# Editing a nanobody against an iron-molybdenum cofactor biosynthesis protein

The starting design is a 125-residue nanobody whose three binding loops, the CDRs, rest on helices and an adjoining loop of its target, a dinitrogenase iron-molybdenum cofactor biosynthesis domain-containing protein from Bacteroidota.

Target sequence: MKIAITSTGNTMDSMIDARFGRCAWFLIYDTETKLHNVLKNPAAEAEEGAGPAAVKFVAAQGVQKIVSGEFGVKIRPLLEELGVEMIANKESEKRVSEIIEMFNN

Starting nanobody: QLQLQESGPGLVKPSETLSLTCTVSGGSIKGILDFWGWIRQPPGKGLEWIGHIYDNGVAEYNPSLENRVTISVDTSKNQFSLKLSSVTAADTAVYYCARANVRRARGGISLFDYRGQGTLVTVSS

Here is the predicted structure of the unmutated complex.
């Protein structure tokens, strides 16, 4: 299964980015291979429409789940239509590696 | 039905800029879960992704081309375009414009489910 995690930096030690559409990076983790890929978010600096563009970008990676701090009201219906599960991390700041550990069973 | 049509010069001189336009008809370029791309096929080779663009103007490019390529969108004309600068004979190819639909996302070039007929662009003195 592939999951996307919004990240403030380009490593597994980076903190979760609370923003979805304007996050700095997406870390794509494959729970079967245990490999990851880190992709700069092309929508982060968009003048407008960052949320929908980020949805298009991350969905194109073939993920089933997305972990972020929060998901904007406008993009939730898009992710639901795509069958992508949204996982909101509301706790104190966590590192990407800590989120990945939750999916390693 | 959705149709995509490439247009632009079929002959470009080395060192100049290749410029193509894709006109979208039978559907809107502003599709909420669509994005729009350029693909090429050099003679005797496989398909190569050049880049794609969202309707808000955000674009992504193949790293091997990114220093020479610009993709633009004009939503008022239902068009998007390709400019490839500093061309050489290696850029001779059939160029296709295409639509991707993320509703079928499983990654890669297979996301492009509609494509134009293609236009041959030859780079030659």
């Amino acid at each position: 299964m592939k999951i996307a995690i919004t990240s403030t930096g380009n490593t597994m030690d980076s903190m979760i980015d609370a923003r979805f559409g304007r996050c700095a990076w997406f870390l794509i983790y494959d729970t079967e291979t245990k490999l990851h890929n880190v992709l700069k978010n092309p929508a982060a600096e968009a003048e407008e429409g960052a949320g929908p563009a980020a949805v298009k970008f991350v969905a194109a990676q073939g993920v089933q789940k997305i972990v972020s701090g929060e998901f904007g009201v406008k993009i939730r219906p898009l992710l639901e239509e795509l069958g992508v599960e949204m996982i909101a991390n509301k706790e104190s700041e966590k590192r990407v590696s800590e989120i990945i550990e939750m999916f390693n069973n | 039905q959705l149709q995509l049509q490439e247009s632009g010069p079929g002959l470009v001189k080395p060192s100049e800029t290749l410029s193509l336009t894709c006109t979208v008809s039978g559907g809107s370029i502003k599709g909420i879960l669509d994005f729009w791309g350029w693909i090429r096929q050099p003679p005797g080779k496989g398909l190569e992704w050049i880049g794609h663009i969202y309707d808000n103007g955000v674009a992504e490019y193949n790293p091997s081309l990114e220093n020479r390529v610009t993709i633009s969108v004009d939503t008022s004309k239902n068009q998007f375009s390709l400019k490839l600068s500093s061309v050489t004979a290696a850029d001779t190819a059939v160029y296709y414009c295409a639509r991707a639909n993320v509703r079928r996302a499983r990654g890669g070039i297979s996301l492009f489910d509609y494509r134009g007929q293609g236009t041959l662009v030859t780079v030659s003195s």

All structures and outcomes here are computed predictions, not laboratory measurements. Numbering runs sequentially along each chain, with no antibody scheme.

The binder gathers around target Lys56, which forms a salt bridge with binder Asp55 and hydrogen bonds with the backbone of binder Gly31 and Asp34. CDR1 also leans on target Leu78, Glu81 and Leu82. CDR2 covers target Ala53, Phe57 and the loop from Pro42 to Gly49, while CDR3 reaches target Ala59, Ala60, Glu81 and Leu82.

## Trial 1: Asp34Thr

Problem: What happens when Asp34Thr puts a neutral, branched side chain in CDR1?

Solution: The variant underperforms the start by a wide margin in silico. Asp34 bonds to target Lys56 through its backbone, which threonine could also do, yet the variant has no reliable placement. The aspartate side chain may help shape the loop.

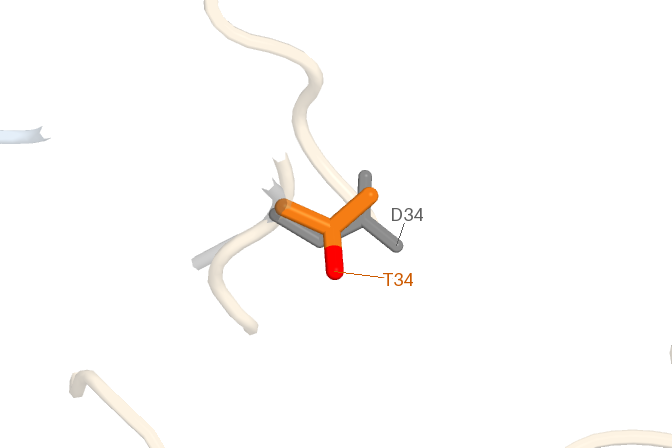
Asp34Thr, with the old side chain gray and the new one orange; target residues, blue in these close-ups, are too distant to appear here. Dashes in these pictures mark polar contacts in a single prediction; only those that persist from model to model count as bonds in the text.

## Trial 2: Ile32Tyr and Val102Tyr

Problem: How does the binder fare with the aromatic pair Ile32Tyr and Val102Tyr?

Solution: The pair is predicted to weaken binding greatly. Ile32 originally rests on target Leu78, and Val102 on target Lys56, Ala59 and Leu82. With the tyrosines, the docking becomes uncertain. Crowding is plausible, but neither edit can be blamed individually.

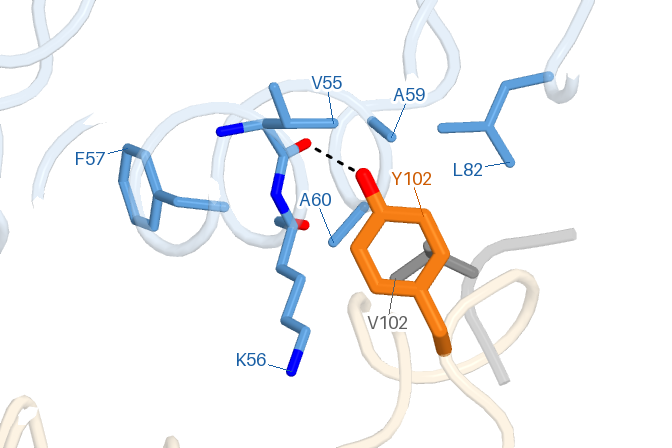
Val102Tyr beside target Val55, Lys56, Phe57, Ala59, Ala60 and Leu82.

## Trial 3: Glu60Lys

Problem: What does the charge reversal Glu60Lys do in CDR2?

Solution: The modelled interface deteriorates sharply. Glu60 lies against target Pro42 and Phe57, whereas the lysine variant finds no convincing position. Both partners are uncharged, so these contacts do not readily explain the loss.

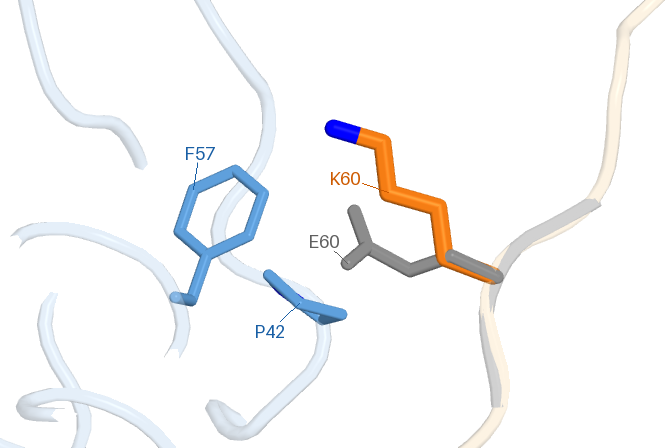
Glu60Lys, overlaid on the earlier pose, with target Pro42 and Phe57.

## Trial 4: Ile109Val

Problem: Does removing a carbon from CDR3 with Ile109Val matter?

Solution: This variant outperforms the start in silico and becomes the running best, so Val109 carries forward. Neither isoleucine nor valine touches the target consistently, but binder Arg106 now settles against target Gly62 and Gln64. The effect is probably indirect, through the way CDR3 sits.

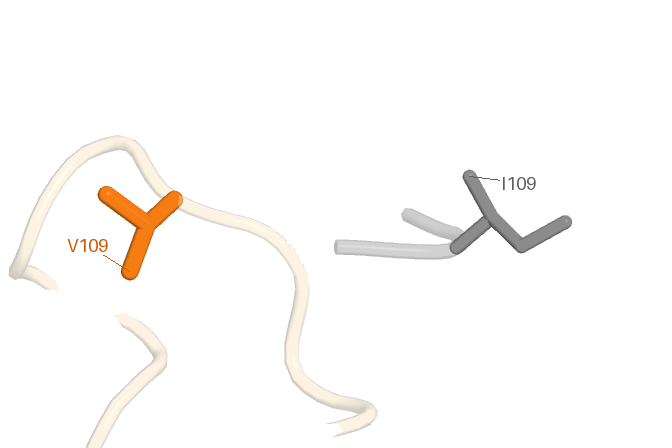
Ile109Val, with the old binder overlaid on the new pose and no target residue near enough to draw.

## Trial 5: Asn56Asp

Problem: What follows when Asn56Asp turns a CDR2 amide into an acid?

Solution: The edit is expected to reduce affinity substantially. Asn56 hydrogen-bonds to the backbone of target Glu48 and Gly49, and the variant cannot be placed with confidence. Aspartate has a similar shape but lacks the amide's hydrogen-bond donor, which this target loop may need.

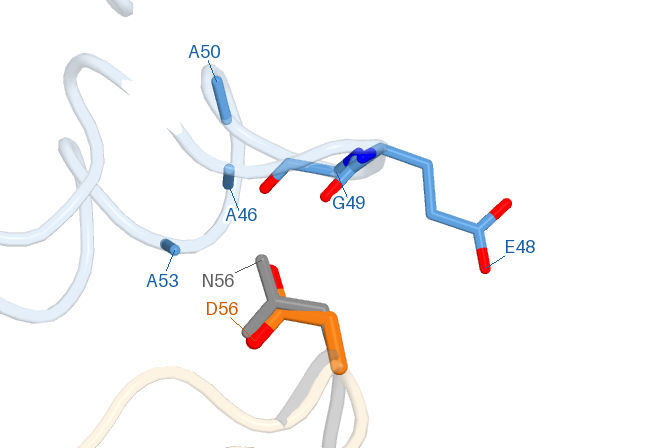
Asn56Asp, overlaid on the earlier pose, near target Ala46, Glu48, Gly49, Ala50 and Ala53.

## Trial 6: Asn56Ser

Problem: How does a small, neutral side chain, Asn56Ser, do at the same position?

Solution: It is far inferior to the running best by the score. Serine touches target Gly49 but loses the backbone hydrogen bonds, perhaps because its hydroxyl falls short. Packing also shifts: binder Ile32 gains target Glu81 and binder Val58 gains target Ala53, while binder Leu33 leaves target Glu81 and binder Val102 leaves target Ala59 and Leu82.

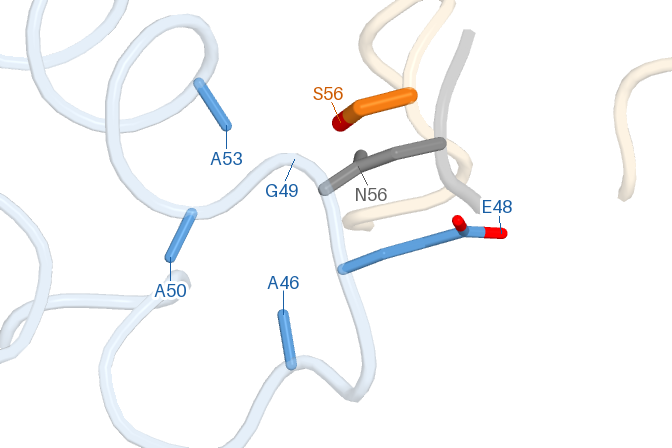
Asn56Ser with target Glu48, Gly49 and their neighbors.

## Trial 7: Asp34Thr

Problem: How does Asp34Thr behave with Val109 in place?

Solution: Binding is predicted to weaken considerably. Thr34 keeps the backbone bond to target Lys56, and binder Arg103 gains one to the backbone of target Glu81. However, binder Leu33 loses target Glu81, and binder Arg106 loses target Gly62 and Gln64. Aspartate apparently contributes more than its backbone contact.

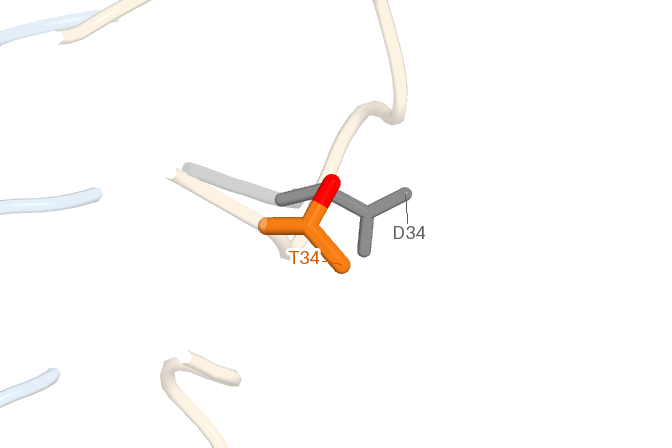
Asp34Thr, with no target residue within drawing range.

## Trial 8: Leu111Val

Problem: What comes of shortening a CDR3 side chain with Leu111Val?

Solution: The modelled interface deteriorates severely. Leu111 sits against target Ala60, and with valine no dependable arrangement emerges. Alanine offers only a methyl group, so leucine's length may be needed to meet it.

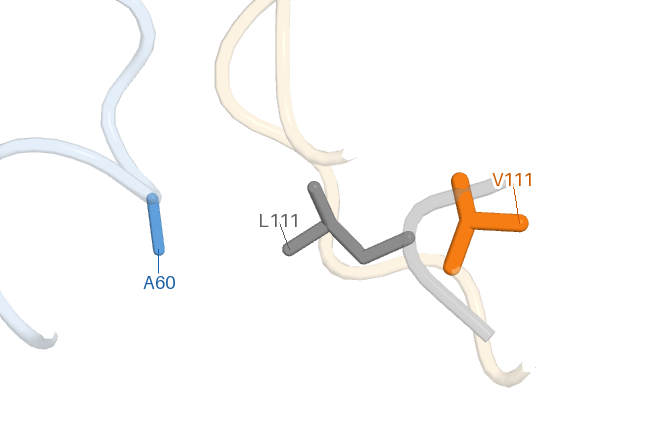
Leu111Val next to target Ala60.

## Trial 9: Arg106Leu

Problem: What does Arg106Leu do by exchanging charge for a hydrophobic group?

Solution: It underperforms the running best in silico. Arg106 contacts target Gly62 and Gln64 and hydrogen-bonds to the backbone of target Leu82. Leucine nestles against target Ala59, Gly62, Leu82 and Val84, but that packing seems not to replace the polar bond. Elsewhere, binder Arg103 gains a bond to the backbone of target Glu81, a residue binder Leu33 no longer touches.

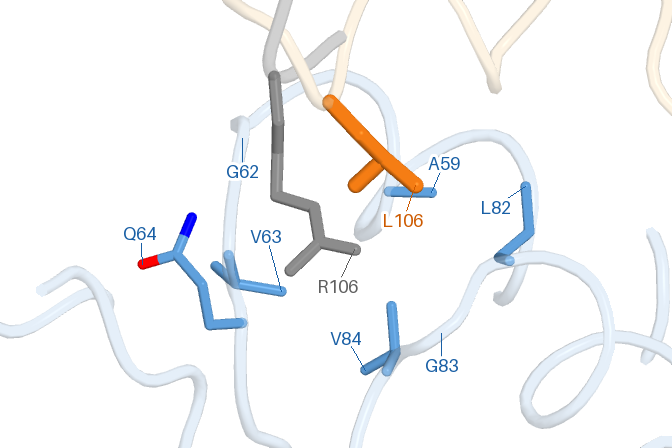
Arg106Leu among target residues including Ala59, Gly62, Gln64, Leu82 and Val84.

## Trial 10: Asp34Glu and Leu111Tyr

Problem: How do the larger side chains of Asp34Glu and Leu111Tyr perform together?

Solution: A large drop in affinity is expected. Asp34's backbone bond to target Lys56 and Leu111's contact with target Ala60 give way to an uncertain complex. Both positions may need a particular shape, although the paired edits cannot be separated.

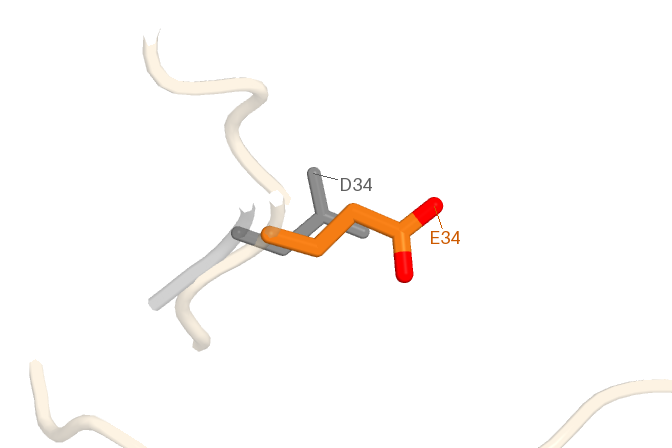
Asp34Glu, with no target residue close enough to show.

## Trial 11: Arg106Gly

Problem: What happens when Arg106Gly removes a side chain entirely?

Solution: The result is far inferior by the score. Glycine cannot reproduce arginine's reach to target Gly62, Gln64 and Leu82, and the binder's position is unresolved. The loss exceeds leucine's, plausibly because glycine also gives up packing and loosens the loop.

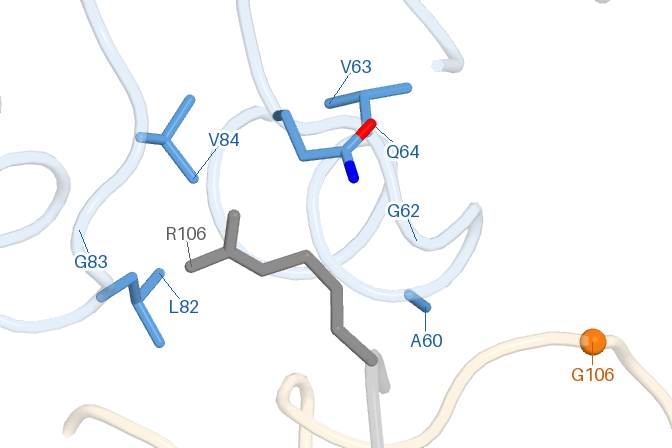
Arg106Gly, overlaid on the earlier pose, near target Gly62, Gln64, Leu82 and their neighbors.

## Trial 12: Ile32Phe and Tyr54Phe

Problem: What is the effect of introducing phenylalanines through Ile32Phe and Tyr54Phe?

Solution: Together they are predicted to weaken binding greatly. In the running best, Ile32 meets target Leu78, and Tyr54 lies across target Ala53, Lys56 and Phe57. The variant has no trustworthy pose. Added bulk at 32, the missing hydroxyl at 54, or both could be responsible.

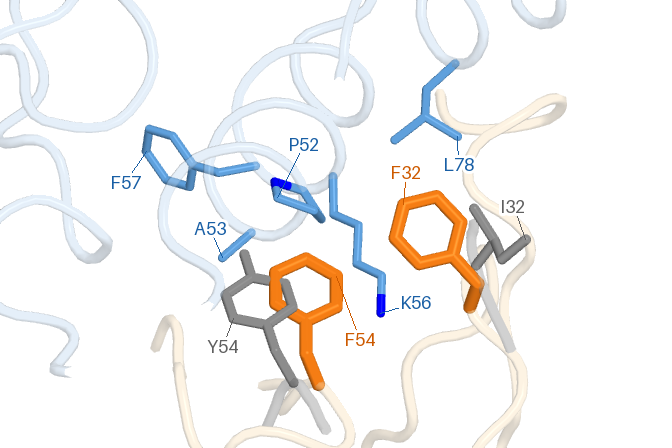
Ile32Phe and Tyr54Phe with target Pro52, Ala53, Lys56, Phe57 and Leu78.

## Trial 13: Asn56Ser and Arg103His

Problem: How does Asn56Ser fare alongside Arg103His?

Solution: The combination underperforms heavily in silico. It replaces the amide bonded to target Glu48 and Gly49 and the arginine that forms a salt bridge with target Glu81, leaving the docking unclear. Serine alone is already very costly, so the share due to the shorter, mostly neutral histidine is unknown.

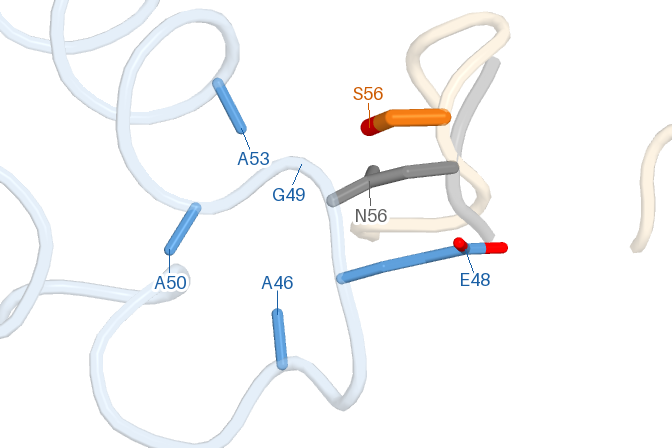
Asn56Ser facing target Ala46, Glu48, Gly49, Ala50 and Ala53.

## Trial 14: Ile32Ala and Val102Leu

Problem: What if Ile32Ala shrinks one hydrophobic side chain while Val102Leu extends another?

Solution: The pair is expected to enhance affinity, and both edits join Val109 in the running best. Where Ile32 rested on target Leu78, Ala32 only grazes it and target Lys56, and binder Leu33 picks up the Leu78 contact. Leu102 keeps target Lys56 and Ala59 and trades target Leu82 for Ala60.

Binder Ala105 loses target Ala60, and binder Arg106 loses target Gln64. The redistributed bulk may fit the helices better, but neither edit is tested alone.

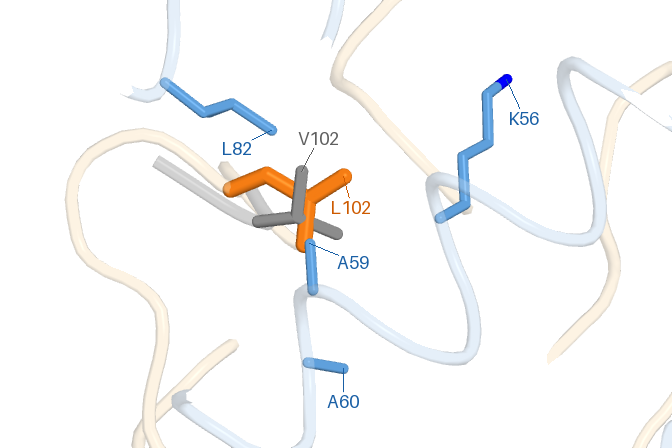
Val102Leu with target Lys56, Ala59, Ala60 and Leu82.

## Trial 15: Ala59Thr and Ala100Val

Problem: Do Ala59Thr and Ala100Val, which enlarge two binder alanines, make a difference?

Solution: The variant is about level by the score, and the running best stays. Neither alanine has a lasting target contact. Thr59 just brushes target Pro42 and Val100 gains no partner, consistent with peripheral roles. Binder Asn56 loses its packing against target Gly49.

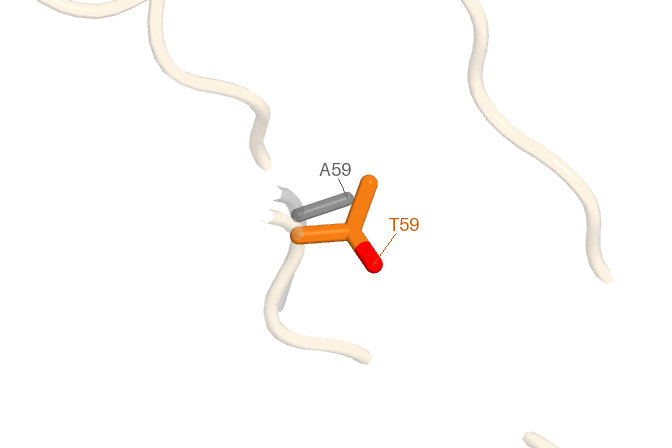
Binder Ala59Thr, with no target residue near enough to draw.

## Trial 16: Asn56Ser and Glu60Asp

Problem: How does CDR2 respond to the shorter side chains of Asn56Ser and Glu60Asp?

Solution: The modelled interface deteriorates greatly. Asn56 holds target Glu48 and Gly49, and Glu60 meets target Pro42 and Phe57, but the variant has no well-defined placement. Lost reach is a reasonable inference, though serine could account for the result by itself.

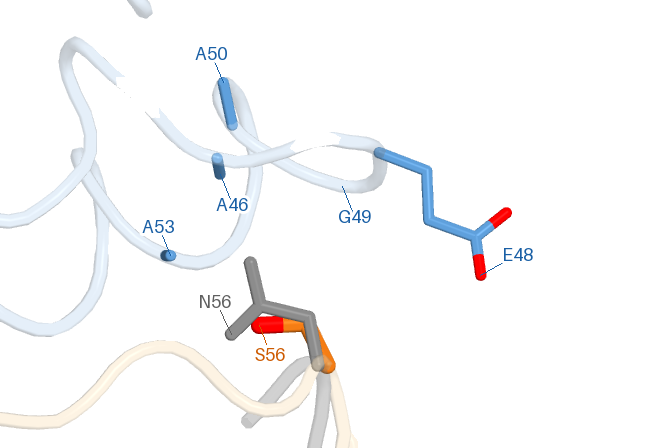
Asn56Ser beside target Glu48, Gly49 and nearby alanines.

## Trial 17: Ala59Thr and Asp113Glu

Problem: What happens when the binder's Ala59Thr is paired with Asp113Glu?

Solution: Binding is predicted to weaken sharply, so neither edit is kept. Neither position steadily touches the target before or after. Binder Asn56 loses its packing against target Gly49, but that also happens in trial 15, so the contacts do not explain the drop. Asp113Glu is a suspect, although it is not isolated.

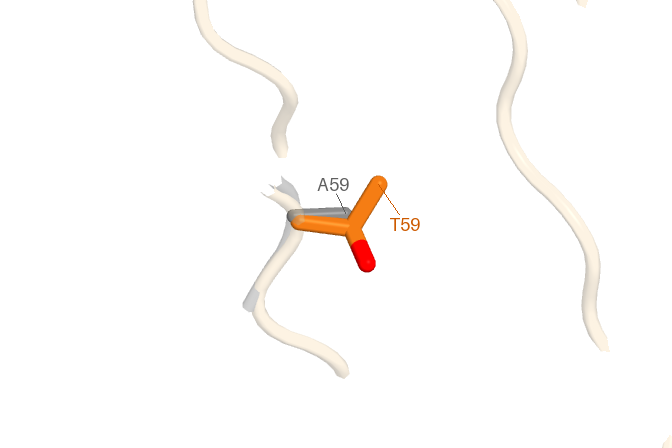
Binder Ala59Thr, with the target outside drawing range.

## What this target wants from a binder

The overall best design comes from trial 14 and carries Ile32Ala, Val102Leu and Ile109Val. It far outperforms the start in silico, and its interface is predicted with confidence.

Final nanobody: QLQLQESGPGLVKPSETLSLTCTVSGGSIKGALDFWGWIRQPPGKGLEWIGHIYDNGVAEYNPSLENRVTISVDTSKNQFSLKLSSVTAADTAVYYCARANLRRARGGVSLFDYRGQGTLVTVSS

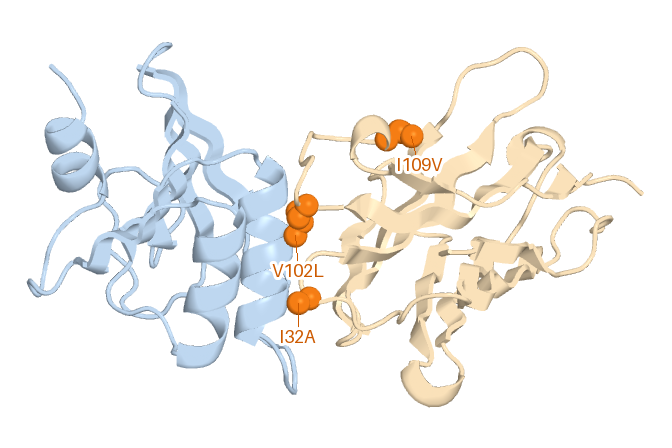
The final complex, with the target pale blue, the binder pale orange and the side chains changed by Ile32Ala, Val102Leu and Ile109Val as orange spheres.

The predictions favor a binder that surrounds target Lys56 with an acid at 55, backbone hydrogen bonds from 31 and 34, and packing from Tyr54 and Leu102. They favor asparagine at 56 for the backbone of target Glu48 and Gly49, and the best design retains Arg103 opposite target Glu81.

Around these polar anchors, binder Leu33 covers target Leu78, Glu81 and Leu82, and binder Phe35 and Leu111 cover target Ala60. Binder Val58 and Glu60 meet the patch around target Pro42. Alanine at 32 and leucine at 102 are favored as a pair, as is valine at 109, away from direct contact.

The predictions argue against threonine at 34, aspartate or serine at 56, lysine at 60 and valine at 111, and against the tested pairs that put an aromatic ring at 32. They also prefer arginine to leucine or glycine at 106, although it is not among the final design's main contacts. Even conservative swaps can be costly here, so the predictions favor preserving the length and hydrogen bonding of the polar side chains.